# Minibinder design against the TetP G domain

The target was the tr-type G domain of tetracycline resistance protein TetP from Clostridium perfringens.

Target sequence: KKIINIGIVAHVDAGKTTITENLLYYSGAIKSVGRVDLGNTQTDSMELERKRGITIKSSTISFNWNNVKVNIIDTPGHVDFISEVERSLNSLDGAILVISGVEGIQSQTRILFDTLKELNIPTIIFVNKLDRIGANFNKVFEEIKKNMSNKVVRLQEVYDVGSKAVYIKKLFDTCIINDDAINVLSDLDEAFLERYIGGIEPDKEEIQEKLSLYAREGSLYPVFCGAAAIGLGIEDLLDGICSYFPFASND

Starting binder: MSEEERRLRAQLEALKAEVKRLRREAERRGASPETLREIEAEGQALFIALMGRLIAAERRRRRR

All structures and outcomes here came from computational predictions assessed at the interface, not from measurements.

## The surroundings of target Glu86

Step 1 applied p.Leu54Ala to a helix 2 residue with no consistent target contact. Predicted affinity fell, so the starting binder remained the current lead. The variant could not be placed reliably on the target. Contacts did not explain this, though the leucine may have supported the binder's own fold.

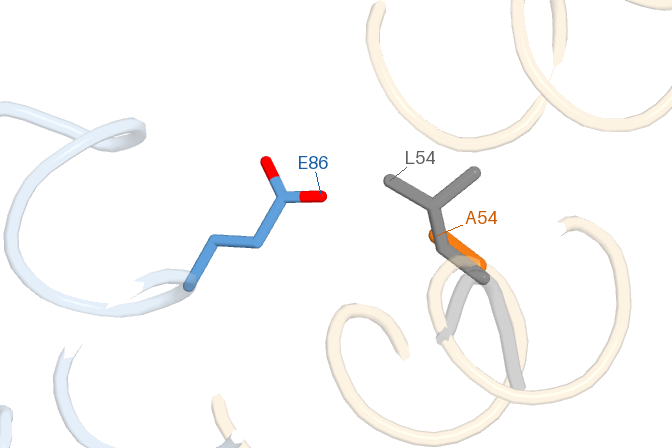
Binder mutation p.Leu54Ala is shown with target Glu86, with the old side chain gray, the new one orange and the target blue. In every panel, a dashed line is a polar contact in that particular model; the text counts only contacts that most of the models share.

Step 2, p.Arg9Glu + p.Arg59Glu, replaced a helix 1 arginine salt-bridged to target Glu86 and a helix 2 arginine hydrogen-bonded to the backbone of target Leu119. The pair was predicted to impair binding severely and was dropped. No dependable binding mode emerged, possibly because the added negative charge was unfavorable near an acidic surface.

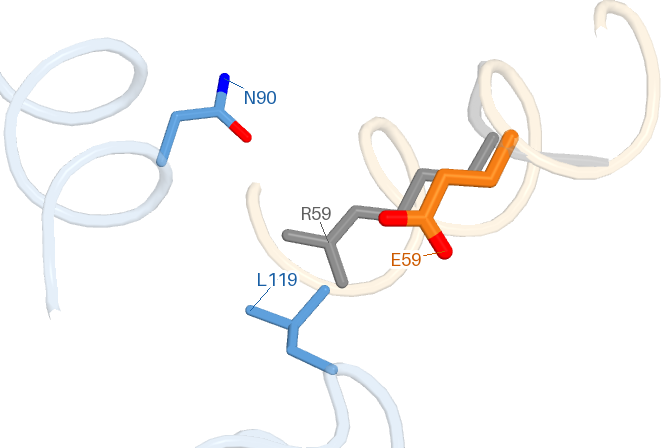
Binder p.Arg59Glu is overlaid on the earlier design's pose, beside target Asn90 and Leu119.

## The central hydrophobic face and its borders

In step 3, p.Lys16Arg + p.Ala45Val changed a helix 1 lysine lying against target Val79 and Asp80 and a helix 2 alanine touching target Gln108. Predicted affinity rose, and both mutations were kept. Binder Arg16 preserved a hydrogen bond to the target's Asp80 backbone, while Val45 reached target Ile111 and Leu112 as well as Gln108. Fuller hydrophobic packing was a plausible reason, although neither mutation was tested alone.

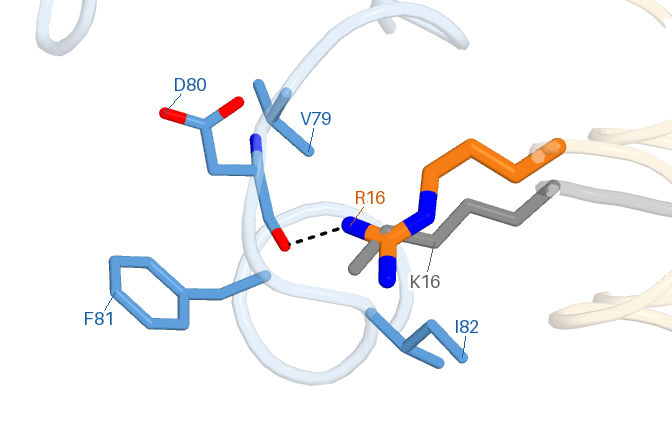
Binder p.Lys16Arg appears with target Val79, Asp80, Phe81 and Ile82.

Step 4, p.Glu58Lys, reversed a negative charge on helix 2 close to target Glu86. Predicted affinity hardly moved, and the current lead stayed. The lysine formed a salt bridge with that glutamate, but the cost of shedding water may have offset the attraction.

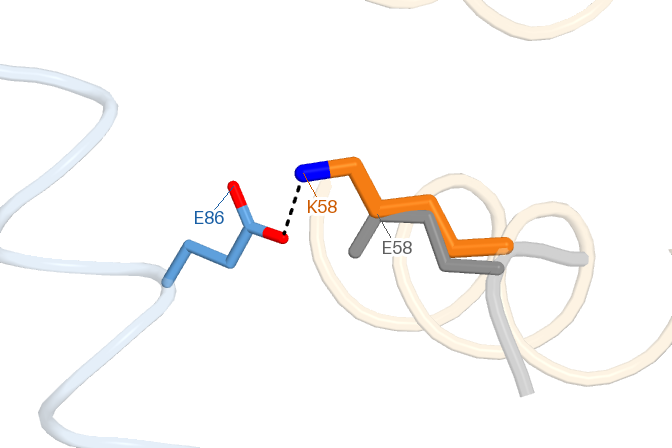
Binder p.Glu58Lys is drawn beside target Glu86.

Step 5 made p.Phe47Asn + p.Arg53Glu in helix 2, where the phenylalanine rested on target Ile82 and Val85 and the arginine had no regular partner. This was expected to reduce affinity and was not kept. Neither new residue held a target contact. Binder Ile48 gained target Thr115, but Ile55 lost target Glu86 and Arg59 lost target Asn90. Removing a nonpolar group from a hydrophobic patch probably contributed.

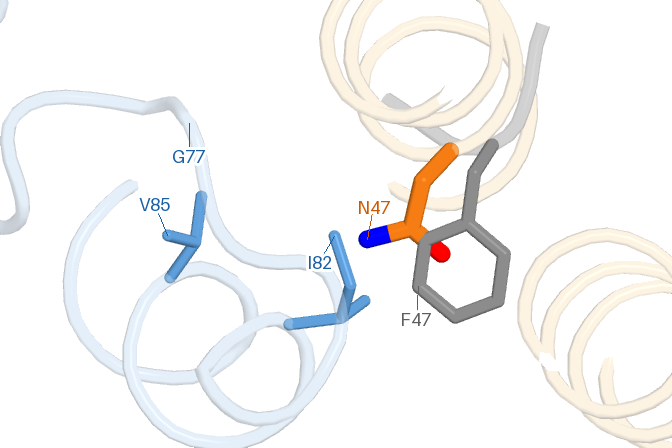
Binder p.Phe47Asn is shown with target Gly77, Ile82 and Val85.

Step 6, p.Leu12Met + p.Ala49Arg, altered a helix 1 leucine against target Ile82 and a helix 2 alanine grazing target Ile111 and Thr115. Predicted affinity fell sharply, and both were discarded. The model found no convincing placement, perhaps because a long, charged side chain did not fit where the alanine had been.

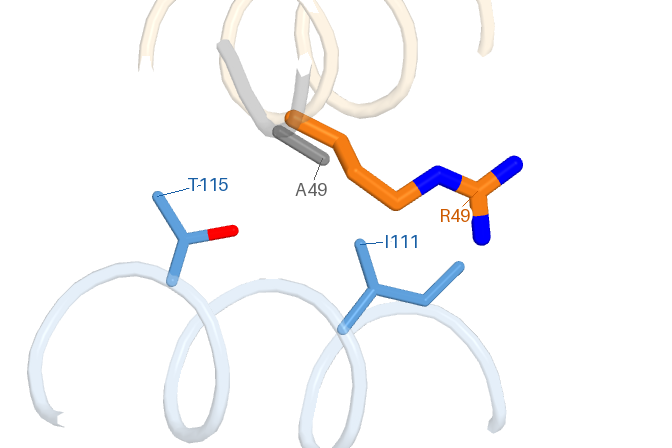
Binder p.Ala49Arg appears with target Ile111 and Thr115.

Step 7 tried p.Arg9Asp + p.Glu42Asn. The arginine paired with target Glu86, and the helix 2 glutamate brushed target Gln108. Predicted binding was essentially unchanged, so neither was retained. The salt bridge disappeared, binder Asn42 only skimmed target Val12 and Gln108, and binder Ile55 lost target Asn90. The bridge thus seemed dispensable.

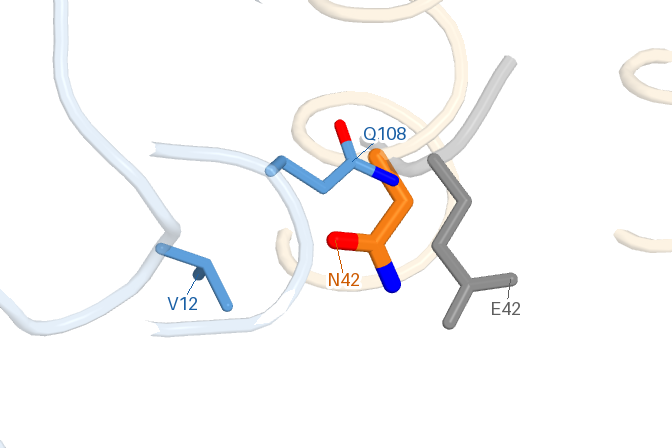
Binder p.Glu42Asn is drawn with target Val12 and Gln108.

In step 8, p.Glu34Asp + p.Phe47Leu shortened a helix 2 glutamate near target Asp13 and replaced the ring on target Ile82 and Val85. The pair was predicted to improve binding and joined the current lead. Binder Asp34 stood clear of the target, Leu47 kept target Val85, and binder Val19 gained target Val79. Less charge repulsion, a better hydrophobic fit or both could have been responsible.

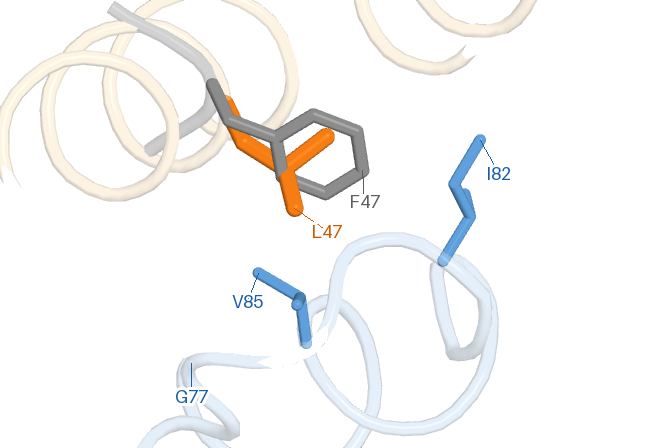
Binder p.Phe47Leu is shown with target Gly77, Ile82 and Val85.

Step 9 tested p.Ala49Arg alone, at the alanine in light contact with target Ile111 and Thr115. It was expected to reduce affinity greatly and was rejected. The arginine lay against target Ile111. Despite some gains elsewhere, binder Arg16 and Lys20 lost their salt bridges to target Asp80, and Val19 lost target Val79. The extra bulk probably shifted the binder, pulling helix 1 away from that loop.

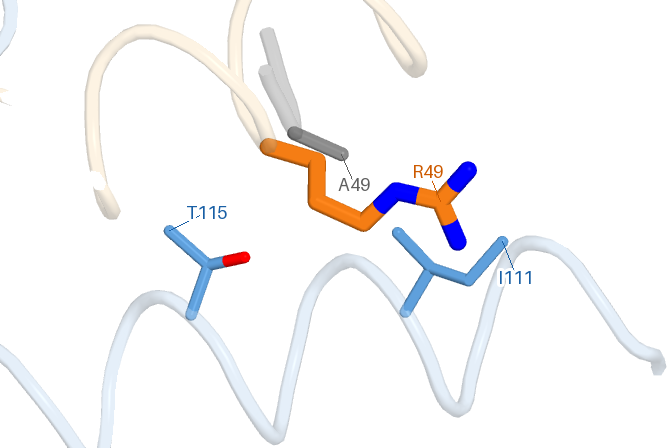
Binder p.Ala49Arg is drawn beside target Ile111 and Thr115.

## Target Glu118 and the loop around His78

Step 10, p.Arg60Tyr, replaced the arginine near the end of helix 2 that formed a salt bridge with target Glu118. Predicted affinity held level, and the arginine stayed. The tyrosine found no lasting partner, and binder Gln44 and Ile48 lost contact with target Thr75, suggesting that these interactions contributed little.

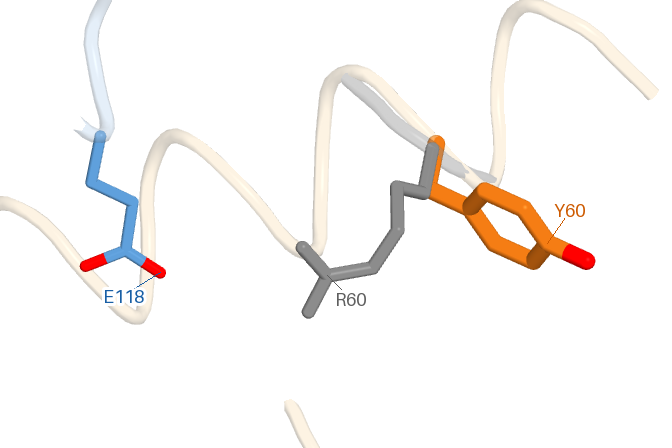
Binder p.Arg60Tyr appears with target Glu118.

Step 11 introduced p.Gln44Val in helix 2, where the glutamine hydrogen-bonded to the target's Thr75 backbone and touched its Gly77. Predicted affinity rose, and the valine was carried forward. It sat against target Gly77 and His78, while binder Glu40 gained hydrogen bonds to target His78 and the Val79 backbone. The compact, nonpolar side chain apparently let the helix fit this loop more closely.

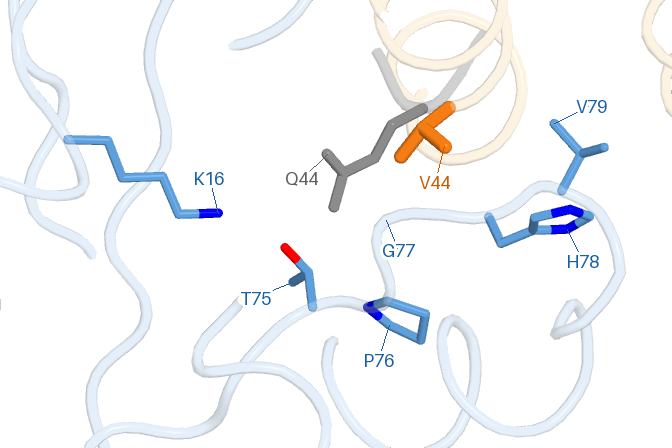
Binder p.Gln44Val is shown with target Lys16 and Thr75 through Val79.

Step 12, p.Lys20His + p.Glu42Asp, changed a helix 1 lysine salt-bridged to target Asp80 and the glutamate just reaching target Gln108. Together they were expected to enhance affinity, and both were adopted. Binder His20 hydrogen-bonded to target Asp80, and Asp42 to target Gln108. The shorter side chains may have positioned their polar groups better, though their separate contributions were unknown.

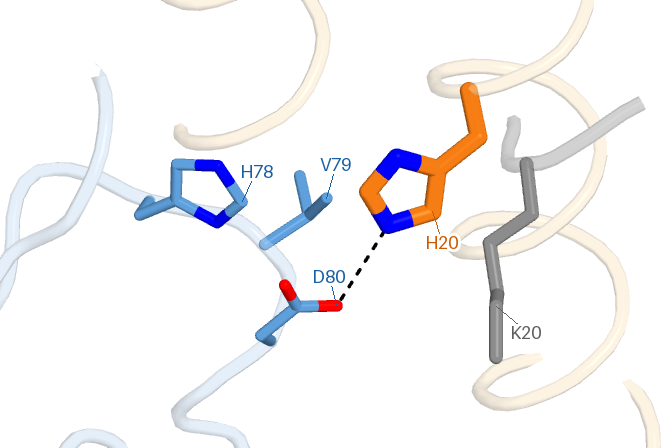
Binder p.Lys20His appears with target His78, Val79 and Asp80.

## The target helix from Ile82 to Asn90

In step 13, p.His20Leu + p.Met51Asn replaced the histidine bonded to target Asp80 and a helix 2 methionine spanning target Ile82, Val85, Glu86 and Leu89. Predicted affinity fell steeply, and the current lead stood. Binder Leu20 touched target Val79 instead, and Asn51 no longer reached target Ile82. Binder Leu47 also lost target Ile82 and Val85. Both the missing hydrogen bond and a polar amide on a nonpolar surface were plausible causes.

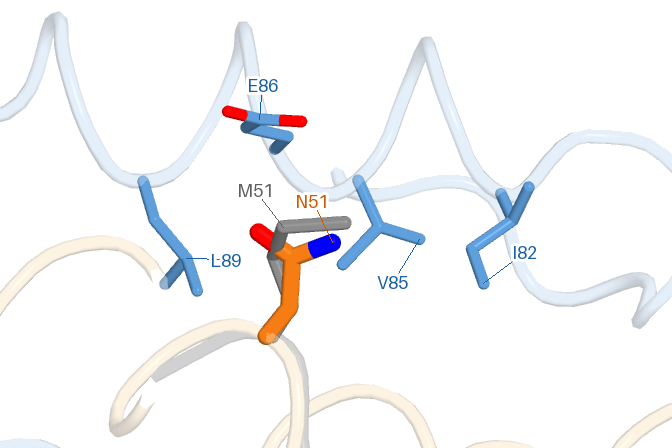
Binder p.Met51Asn is drawn with target Ile82, Val85, Glu86 and Leu89.

Step 14 made p.Arg37Trp + p.Ile55Arg in helix 2. The arginine had no stable target contact, whereas the isoleucine nestled among target Glu86, Leu89, Asn90 and Leu119. The pair was predicted to impair binding greatly and was dropped. No reliable complex emerged, possibly because that partly hydrophobic site could not accommodate a long, charged residue.

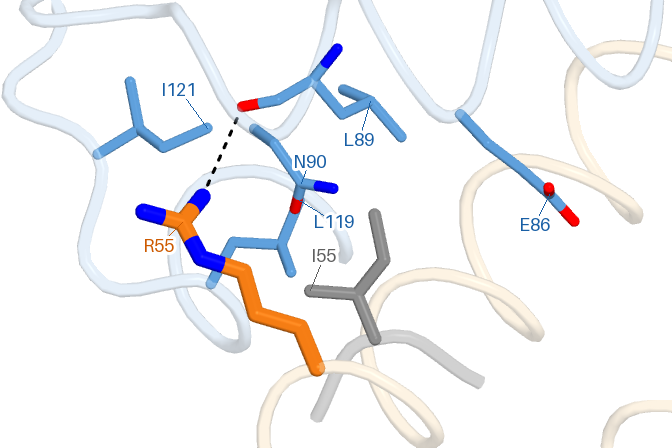
Binder p.Ile55Arg is shown with target Glu86, Leu89, Asn90, Leu119 and Ile121.

Step 15 repeated p.Glu58Lys, with the binder's glutamate still close to target Glu86. Predicted affinity stayed about the same, and the mutation was left out. A salt bridge formed again, but binder Arg59 lost its hydrogen bond to target Asn90. Charge pairing here seemed to offer little.

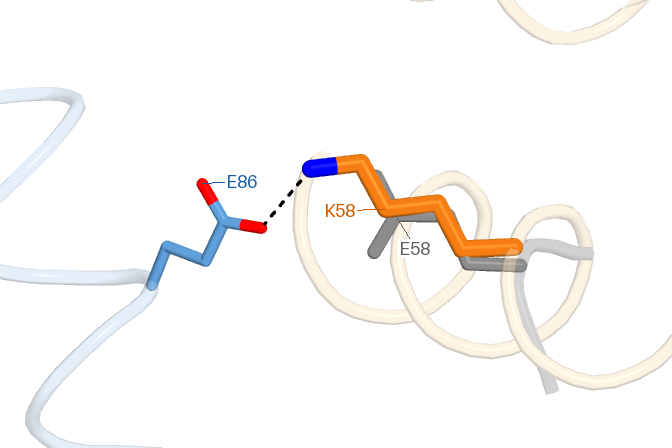
Binder p.Glu58Lys appears beside target Glu86.

Step 16, p.Leu47Val, trimmed the leucine contacting target Val79, Ile82 and Val85. No clear change in binding was predicted, so the leucine remained. The valine kept target Val79 and Val85, suggesting that a smaller hydrophobic residue was sufficient.

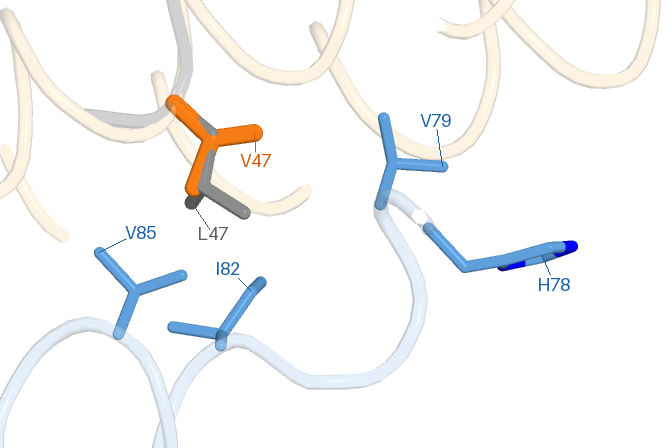
Binder p.Leu47Val is drawn with target His78, Val79, Ile82 and Val85.

## The Asp13 and Asp80 loops and the Leu89 patch

Step 17 placed p.Glu38His at a helix 2 position without a persistent target contact. It was predicted to improve binding and entered the current lead. The histidine leaned on target Val12 and hydrogen-bonded to target Asp13. Binder Arg37 gained a salt bridge to that aspartate, and Ala41 touched target Val12. Replacing the acid likely helped the helix approach this loop, even though binder Asp34 now also lay near target Asp13.

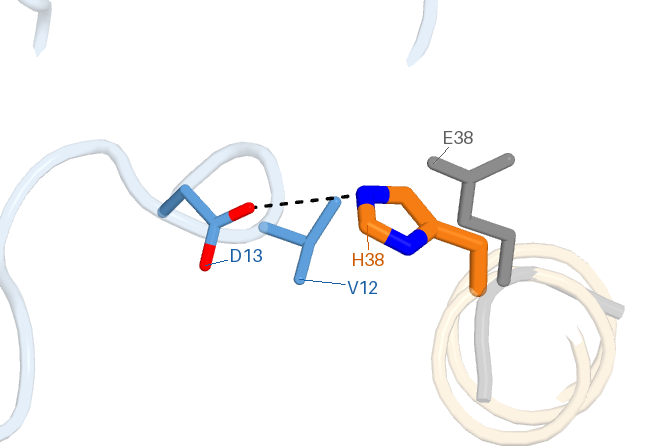
Binder p.Glu38His is shown with target Val12 and Asp13.

Step 18 applied p.Arg16Lys + p.Ile55Ser. The arginine touched target Val79 and salt-bridged to Asp80, while the isoleucine contacted target Glu86, Leu89, Asn90 and Leu119. Predicted affinity fell a long way, and neither was kept. Binder Lys16 still touched the loop but lacked the salt bridge, and Ser55 only hydrogen-bonded to target Asn90. Binder Arg59 lost its hydrogen bonds, and Leu47 lost target Val79. Lost hydrophobic packing probably mattered, though the lysine may have shared the blame.

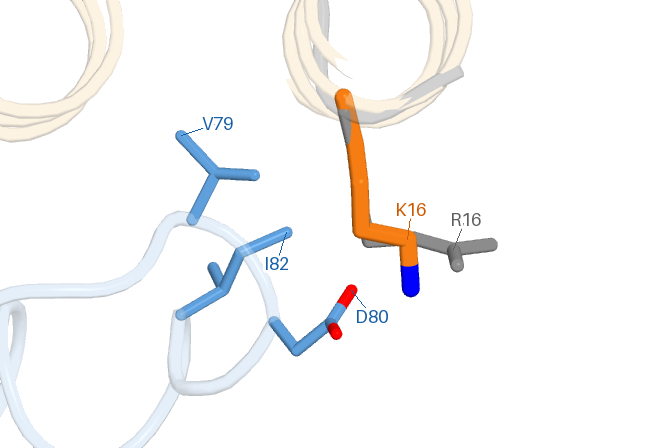
Binder p.Arg16Lys appears with target Val79, Asp80 and Ile82.

## The whole interface

The best design came from step 17. Its interface was modelled with confidence, and its predicted affinity was far above that of the starting binder.

Final binder: MSEEERRLRAQLEALRAEVHRLRREAERRGASPDTLRHIEADGVVLLIALMGRLIAAERRRRRR

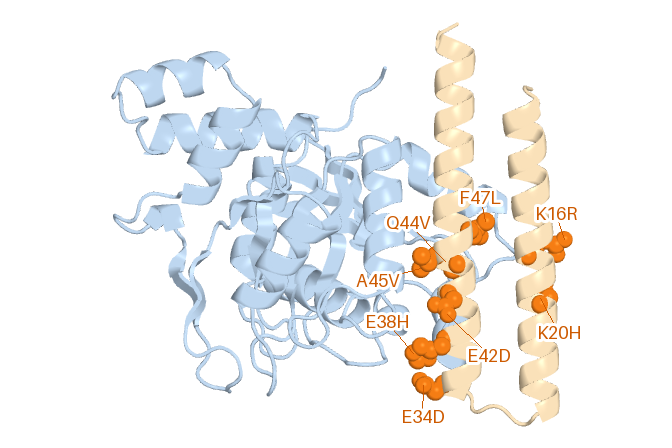
The final complex is shown with the target pale blue, the binder pale orange and side chains that differ from the start as orange spheres.

The predictions favored a nonpolar face on binder helix 2. Val44 fitted against target Gly77 and His78, and Val45 against target Ile111 and Leu112. Leucine or valine at binder position 47, together with Ile48, Met51 and Ile55, covered the target surface around Val85, Leu89 and Leu119.

Around this core, they favored polar partners: binder Arg16 and His20 for target Asp80, Arg37 and His38 for target Asp13, Glu40 for target His78, and Asp42 for target Gln108. Of the retained mutations, only p.Gln44Val and p.Glu38His were tested individually.

The clearest thing to avoid was a bulky arginine at binder position 49. Variants with polar or charged residues at 47, 51 or 55, or glutamate at both 9 and 59, also had lower predicted affinity, although that evidence came from paired mutations. Binder Leu54 was preferred to alanine despite lacking a consistent contact. Adding or removing a salt bridge to target Glu86 or Glu118 appeared in itself to make little predicted difference.